# Mutating a nanobody against an O-methyltransferase dimerisation domain

The target was the plant O-methyltransferase dimerisation domain-containing protein from Bacteroidales bacterium Barb6XT, possibly just one domain of it.

Target sequence: MFTEYWKYLTVNAACRLGLFDALKIPMTAKELGGQLNLNERNLTILLKALCSIDFLKYDDSKFSLNEKSTLLTENNPESLKYACMNWAGEH

Starting nanobody: QVQLQESGGGLVQPGGSLRLSCAASGLTGTVLTASWYRQAPGKERELVATTLIKYGRTQYADSVKGRFTISRDNAKNTVSLQMNSLKPEDTAVYYCNLLTRSGYYARSYWGQGTQVTVSS

Here is the predicted structure of the unmutated complex.
């Protein structure tokens, strides 16, 4: 229960920050932090957590979307982004 | 309200050129990324070109590299796509997409699309 809840909170934070929508192409933590106006150190912690729960790929110093996180973007017609954000807002 | 308007589409012969433009109005916040997508009939929408505004890093789909150039006019707040050496397989509706940040989250905005047809 606790293990799964922190994962949902982590994904919700990424959705609210627009992190998945920002990853149009593979990006370094520095690039993504600059784009989102976020502290790079704190962002790196979040990015690593998302990789650990299989919501991002990491290759050649860059983070990118996978099938799961692609479903959380606004440009995906089957996007779950708003459902994810609403669920967490209720909790 | 944020509105994106594409222009510059049309009918062109193979080997020809077109320049698409995307003008934005009503924007709040900072534009983070500008992108062009296209969708041919019966196919999924695909990313054609994108630019990360802060870093000036640009990336293209392999199928258009060396033929298409994305650019931004800061003075006019417009994004353009120069399309050279056009091929019939470039025929599609082209969409402008802007990723913006206002407050604590980023949002994407889409234009209505402009038709590009490459045919004899």
């Amino acid at each position: 229960m606790f293990t799964e809840y922190w994962k949902y909170l982590t994904v919700n934070a990424a959705c609210r920050l627009g992190l998945f929508d920002a990853l149009k192409i593979p990006m370094t933590a520095k690039e993504l932090g600059g784009q989102l106006n976020l502290n790079e150190r704190n962002l790196t912690i979040l990015l690593k957590a998302l990789c650990s729960i299989d919501f991002l790929k990491y290759d050649d110093s860059k983070f990118s979307l996978n099938e799961k996180s692609t479903l959380l973007t606004e440009n995906n017609p089957e996007s779950l982004k708003y459902a994810c954000m609403n669920w967490a807002g209720e909790h | 309200q944020v509105q994106l308007q594409e222009s510059g589409g049309g009918l062109v012969q193979p080997g020809g050129s077109l320049r698409l433009s995307c003008a934005a109005s009503g924007l709040t916040g900072t534009v983070l990324t500008a992108s062009w997508y296209r969708q041919a009939p019966g196919k999924e929408r695909e990313l054609v070109a994108t630019t990360l505004i802060k870093y000036g890093r640009t990336q293209y789909a392999d199928s258009v590299k060396g033929r298409f150039t994305i650019s931004r006019d800061n003075a006019k707040n417009t994004v353009s796509l120069q399309m050279n050496s056009l091929k019939p397989e470039d025929t599609a509706v082209y969409y402008c997409n802007l990723l913006t940040r206002s407050g604590y989250y980023a949002r994407s905005y889409w234009g209505q699309g402009t038709q590009v047809t490459v045919s004899s």

Residues are numbered sequentially along each chain, without an antibody numbering scheme. All structures and binding effects here were computed, and none has been tested experimentally.

The site was largely helical, with adjoining loops. In the starting model, the nanobody's CDR1 met target Q35, while CDR2 lay across target I25, M27 and E31. CDR3 reached target R16, D21, A22, K24, L36 and E74, and framework W110 rested against target N75. Each mutant was built on, and compared with, the best design up to that point, called the working design. All mutations were in the nanobody.

## CDR3 beside target R16

Per the model, Y105→F probably left recognition of the target intact. The tyrosine had leaned against target R16, whereas the phenylalanine only grazed it. Neither the hydroxyl nor that close fit seemed to count for much, and Y105 stayed.

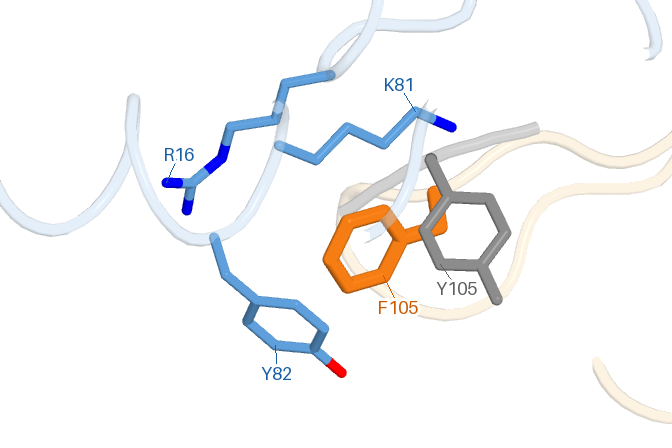
Y105→F near target R16, K81 and Y82, with the old binder laid onto the new pose; close-ups show old side chains gray, new ones orange and target residues blue. Here and below, any dashes link polar atoms that lie close in one sampled model; the discussion ignores those that don't recur across predictions.

## CDR1 and CDR2 along the target's E31–L36 helix

I'd call Y55→I, in CDR2, neutral for predicted binding. The tyrosine had hydrogen-bonded to the backbone of target K30 and touched E31. Isoleucine gave up the bond but lay against both E31 and G34. Nanobody K54 gained a backbone bond to target Q35, while R57 lost its bond to the backbone of target P26. The changes may have cancelled out, and the mutation was not kept.

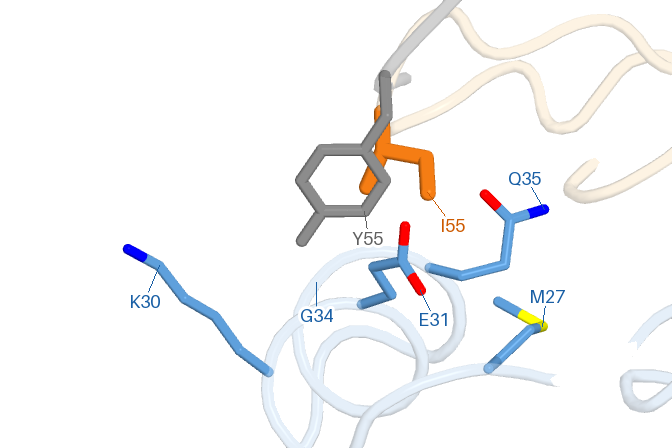
Y55→I with target M27, K30, E31, G34 and Q35.

L32→I, in CDR1, appeared to improve binding in the model. Both isomers rested against target Q35 and bonded to it through their backbone. The gain lay elsewhere, as nanobody L52 now also touched Q35. Branching closer to the backbone may have subtly reseated the loops. This mutant became the working design.

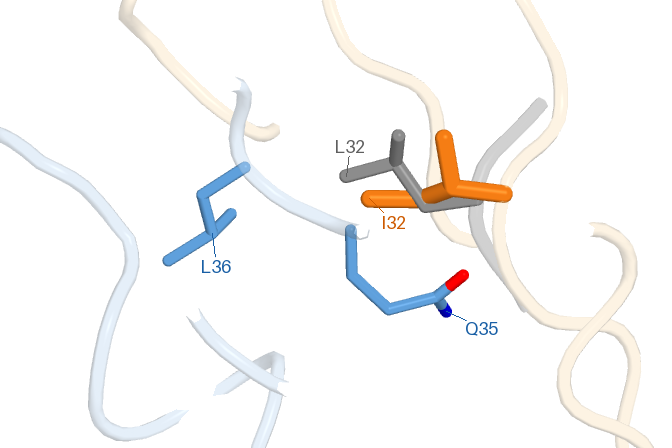
L32→I with target Q35 and L36.

Per the model, K54→N probably impaired recognition. The CDR2 lysine had lain against target G34, and the shorter asparagine may have lost that contact in this setting. The mutant could not be placed reliably on the target, so this remained a guess. K54 stayed.

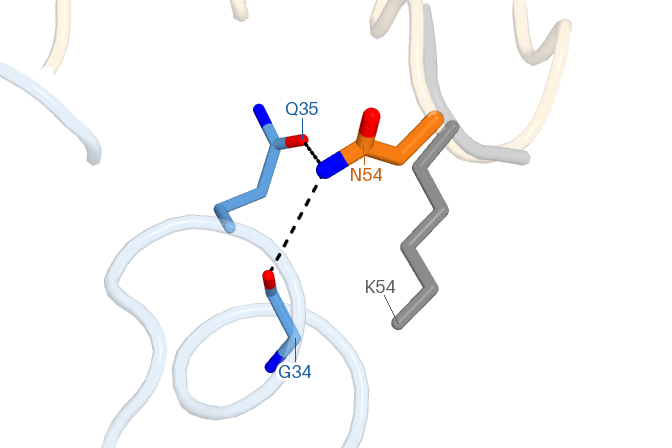
K54→N with target G34 and Q35.

I'd call the combination of T33→L, T50→D, L52→Y and A106→S a heavy loser for predicted binding. Beforehand, T33 had hydrogen-bonded to target Q35, T50 had touched I25, and L52 had covered I25, M27 and Q35. A106 had only brushed target L17, G18 and L36. No trustworthy complex emerged afterwards. Removing a hydrogen-bonding hydroxyl or putting a charge beside greasy I25 could each have hurt, but no single mutation could be blamed. All were dropped.

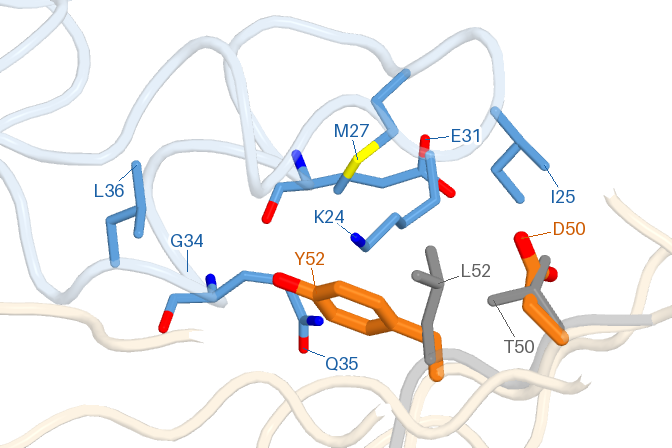
L52→Y and T50→D, laid onto the earlier design's pose, with target K24, I25, M27, E31, G34, Q35 and L36.

Y55→I, retried with I32 present, again appeared to have no real effect on modelled binding. The tyrosine's bond to the backbone of target K30 disappeared. Isoleucine kept contact with E31 and Q35, reached G34 and bonded to Q35 through its own backbone. Nanobody I32 and T50 meanwhile lost packing contacts, so this looked like another even trade. Y55 remained.

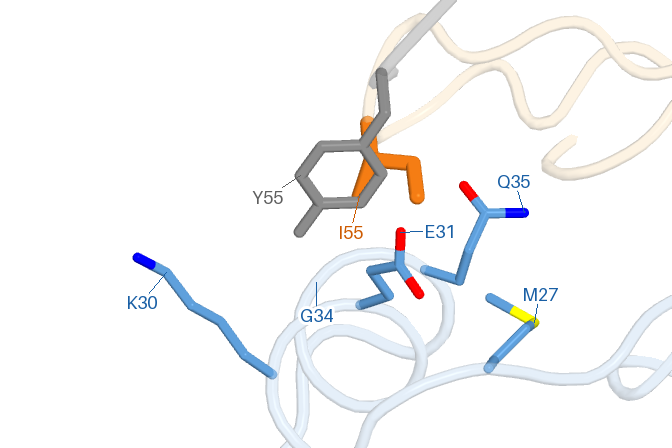
Y55→I in the I32 background, with target M27, K30, E31, G34 and Q35.

Per the model, L52→F probably weakened recognition. The ring touched the same target residues as the leucine: I25, M27 and Q35. Despite some new contacts elsewhere, nanobody I32 and T33 both lost their hydrogen bonds to Q35. Among these neighbours, the extra bulk may have nudged CDR1 out of position. The mutant was set aside.

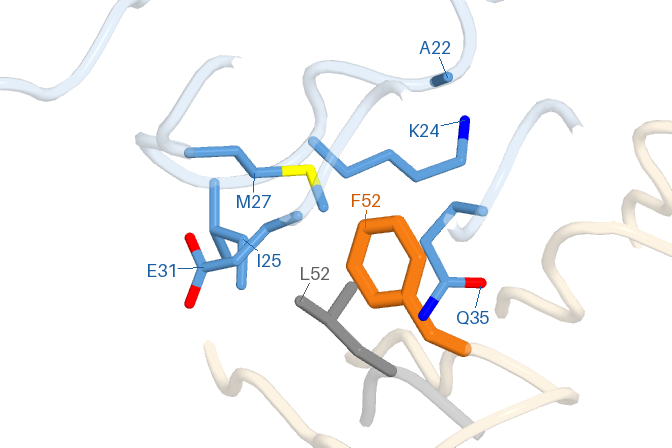
L52→F with target A22, K24, I25, M27, E31 and Q35.

## CDR2 together with CDR3

I'd call L52→F, K54→N, Y55→I and Y105→E together a winner for predicted binding. F52 added target K24 to the leucine's former contacts. Where K54 had touched target G34, N54 nestled against Q35, its backbone bonding to that residue and its side chain to the Q35 backbone. I55 exchanged the tyrosine's bond to target K30 for contact with G34. In CDR3, E105 replaced simple contact with target R16 by a salt bridge, a natural pairing of opposite charges.

Separately, F52 and N54 had each been predicted to hurt, I55 had been neutral, and E105 was untried. The CDR2 residues may have fitted only as a set, or the salt bridge may have contributed, but the credit could not be divided. All four entered the working design.

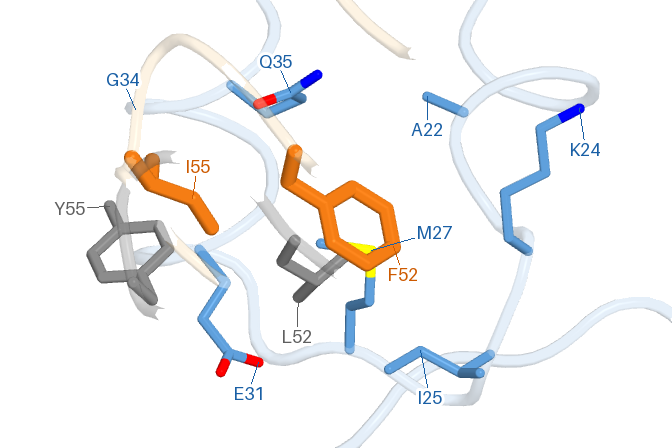
L52→F and Y55→I with target A22, K24, I25, M27, E31, G34 and Q35.

## CDR1 between target K24 and L36

I32→F appeared to improve modelled binding. By this stage, the isoleucine had retained only its backbone bond to target Q35. Phenylalanine kept that bond and spread across Q35 and L36, whose nonpolar side chain suited an aromatic ring. The backbones of nanobody I53 and I55 also gained bonds to Q35, suggesting that the ring helped seat CDR2. F32 was carried forward.

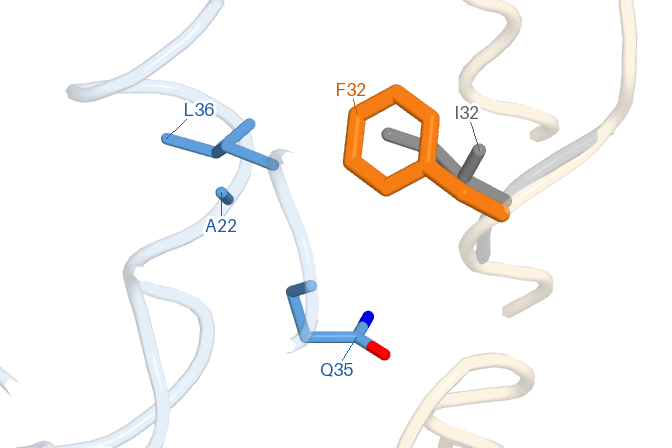
I32→F with target A22, Q35 and L36.

Per the model, T33→E probably impaired recognition. The threonine had touched target K24 and hydrogen-bonded to Q35. Glutamate still bonded to Q35 and formed a salt bridge with K24. However, framework Y37 lost its own bond to K24, and the I53 and I55 backbones let go of Q35. The longer side chain seemed to have bought its ion pair at its neighbours' expense, and T33 stayed.

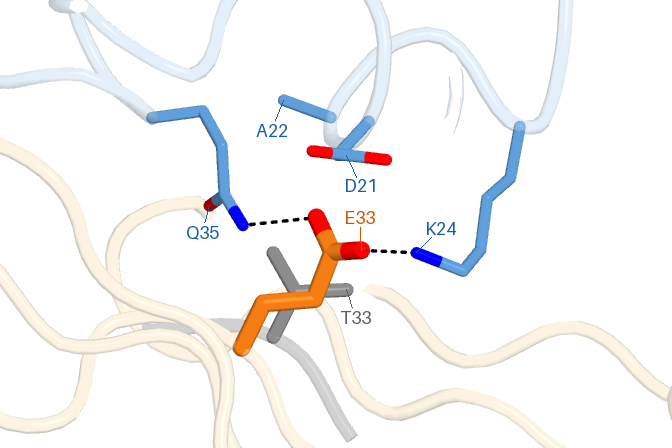
T33→E with target D21, A22, K24 and Q35.

I'd call F32→R a decisive loser for predicted binding. Arginine preserved the backbone bond to target Q35 but not the ring's packing against Q35 and L36. The backbones of nanobody I53, N54 and I55 all lost their bonds to Q35 too. A flexible, charged side chain was presumably a poor substitute for the nonpolar surface that L, I and F offered. F32 remained.

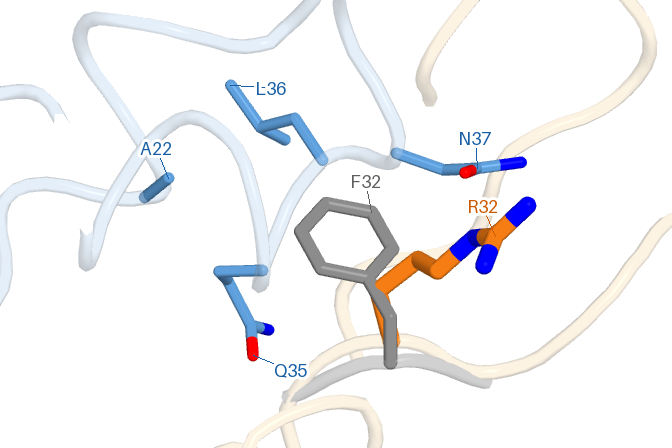
F32→R with target A22, Q35, L36 and N37.

## CDR3 away from the contact surface

T100→V appeared to impair binding in the model. Neither residue made lasting contact with the target, so direct contacts did not explain the result. Nanobody R107 gained a hold on target Y82, while F32, I53 and I55 lost contacts with Q35. Swapping a hydroxyl for a methyl may have altered the loop's shape. The threonine was retained.

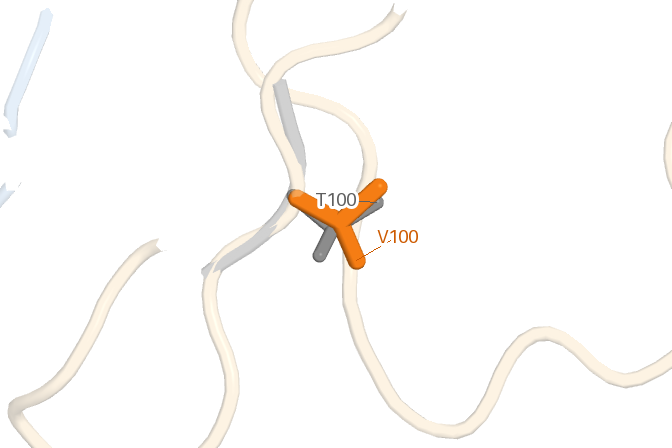
T100→V, with no target residue close enough to be drawn.

## The loops around target Q35

Per the model, N54→G probably impaired recognition severely. Glycine kept the backbone bond to target Q35 but had no side chain to rest against that residue or bond to its backbone. No other contact changes stood out, which suggested that the asparagine side chain mattered in this version of CDR2. Glycine may also have loosened the loop. N54 stayed.

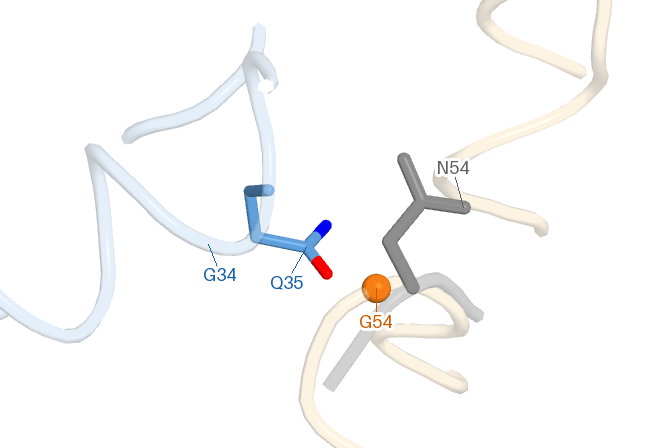
N54→G with target G34 and Q35.

I'd call the set F32→W, N54→Y, L99→V and Y104→N a major loser for predicted binding. F32 and N54 had both gripped target Q35. In CDR3, L99 had touched target D21 and K24, and Y104 had covered L17 and L38. The model found no convincing placement for the mutant. Crowding near Q35 and lost nonpolar contact in CDR3 were both plausible but could not be separated. None was kept.

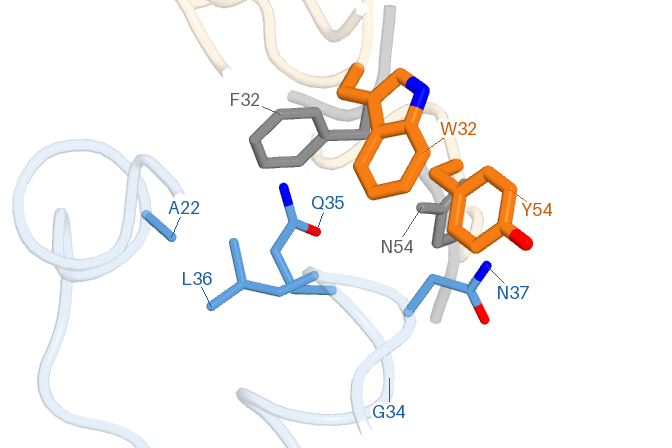
F32→W and N54→Y with target A22, G34, Q35, L36 and N37.

F52→G appeared to impair modelled binding sharply. The ring had spanned target K24, I25, M27 and Q35, and without it the position of the nanobody became uncertain. Glycine probably left a gap over a largely nonpolar patch that either leucine or phenylalanine could cover. F52 was retained.

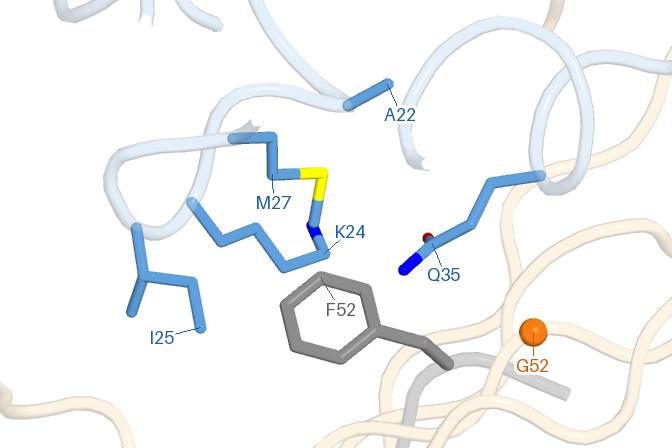
F52→G with target A22, K24, I25, M27 and Q35.

## CDR3 near target G18, and CDR2 near Q35

Per the model, A106→K probably damaged recognition badly. Like alanine, lysine made a backbone-to-backbone bond with target R16. It also touched G18 and formed salt bridges with D21 and E74. Yet nanobody F32 and I53 lost contacts with target Q35, and framework L47 left target K24. Accommodating the long side chain may have shifted the whole nanobody, outweighing the charge pairing. A106 stayed.

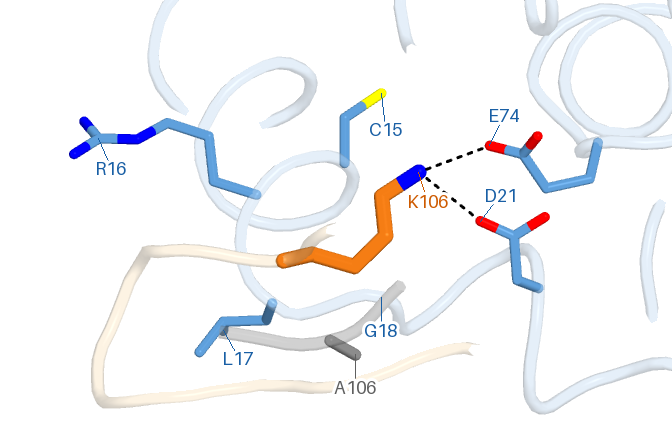
A106→K with target C15, R16, L17, G18, D21 and E74.

I'd call N54→F a heavy loser for predicted binding. The ring still touched target Q35, but the asparagine's hydrogen bonds were gone, as were those from the neighbouring I53 and I55 backbones. Read alongside the glycine mutant, this suggested that the remodelled loop needed a compact polar side chain here and that bulk could not replace it. The mutant was discarded.

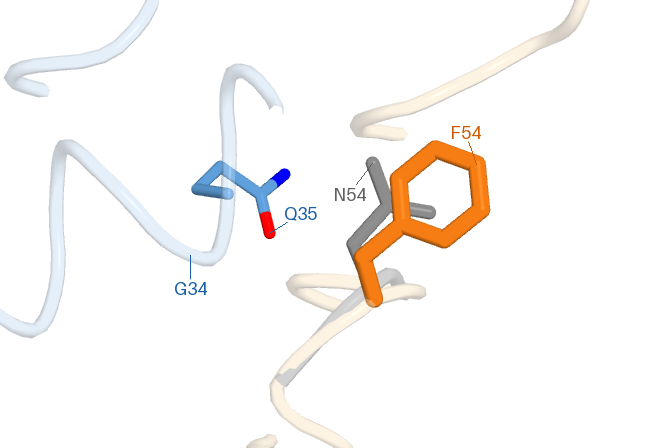
N54→F with target G34 and Q35.

A106→F appeared to weaken modelled binding greatly. Phenylalanine lay against target L17 and G18, and its backbone bonded to target Y82 instead of R16. Nanobody T33 and I53 lost their bonds to target Q35, and L47 again left K24. As with lysine, a large residue here seemed to gain local contacts while disturbing distant ones. The alanine was kept.

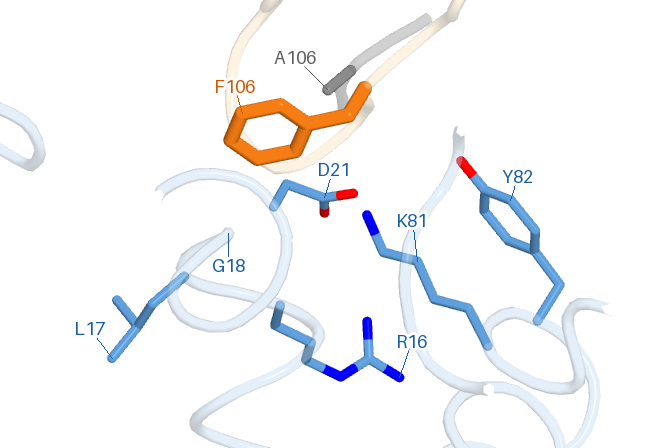
A106→F, with the old binder laid onto the new pose, near target R16, L17, G18, D21, K81 and Y82.

## What the predictions favored

The best design differed from the start by L32→F, L52→F, K54→N, Y55→I and Y105→E. It was predicted to bind far better, although its modelled interface was only moderately confident.

Final nanobody: QVQLQESGGGLVQPGGSLRLSCAASGLTGTVFTASWYRQAPGKERELVATTFINIGRTQYADSVKGRFTISRDNAKNTVSLQMNSLKPEDTAVYYCNLLTRSGYEARSYWGQGTQVTVSS

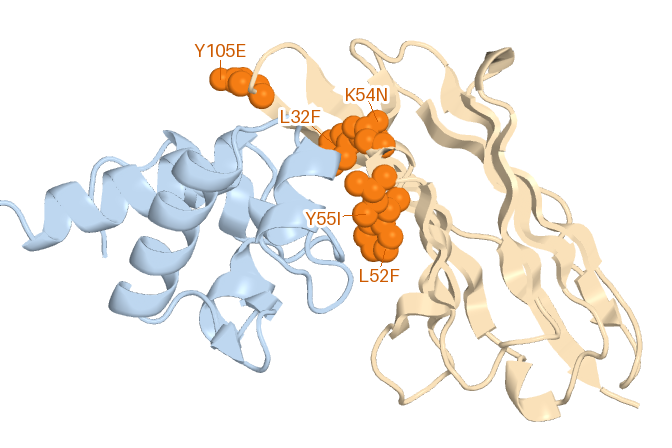
The whole final complex, with the target pale blue, the nanobody pale orange and side chains that differ from the start as orange spheres.

The predictions favored a binder organised around target Q35, held by the T33 and N54 side chains and the backbones of F32 and I53 through I55. They preferred a nonpolar side chain at binder position 32, with phenylalanine the best of those tried, and nonpolar cover from position 52 over target I25 and M27. F52 and N54 paid off only in the combination with I55 and E105, so those four are best treated as a unit.

Around this core, binder Y37 and N97 hydrogen-bonded to target K24, and Y104 covered target L17 and L38. Binder R57 and E105 paired with target E31 and R16, though the value of those salt bridges was never isolated. The models also favored keeping threonine at positions 33 and 100 and a small alanine at 106.

They argued against arginine at 32, glycine at 52 or 54, a ring at 54 and large side chains at 106. Even new salt bridges came with weaker predicted binding when the hydrogen bonds around target Q35 were disturbed.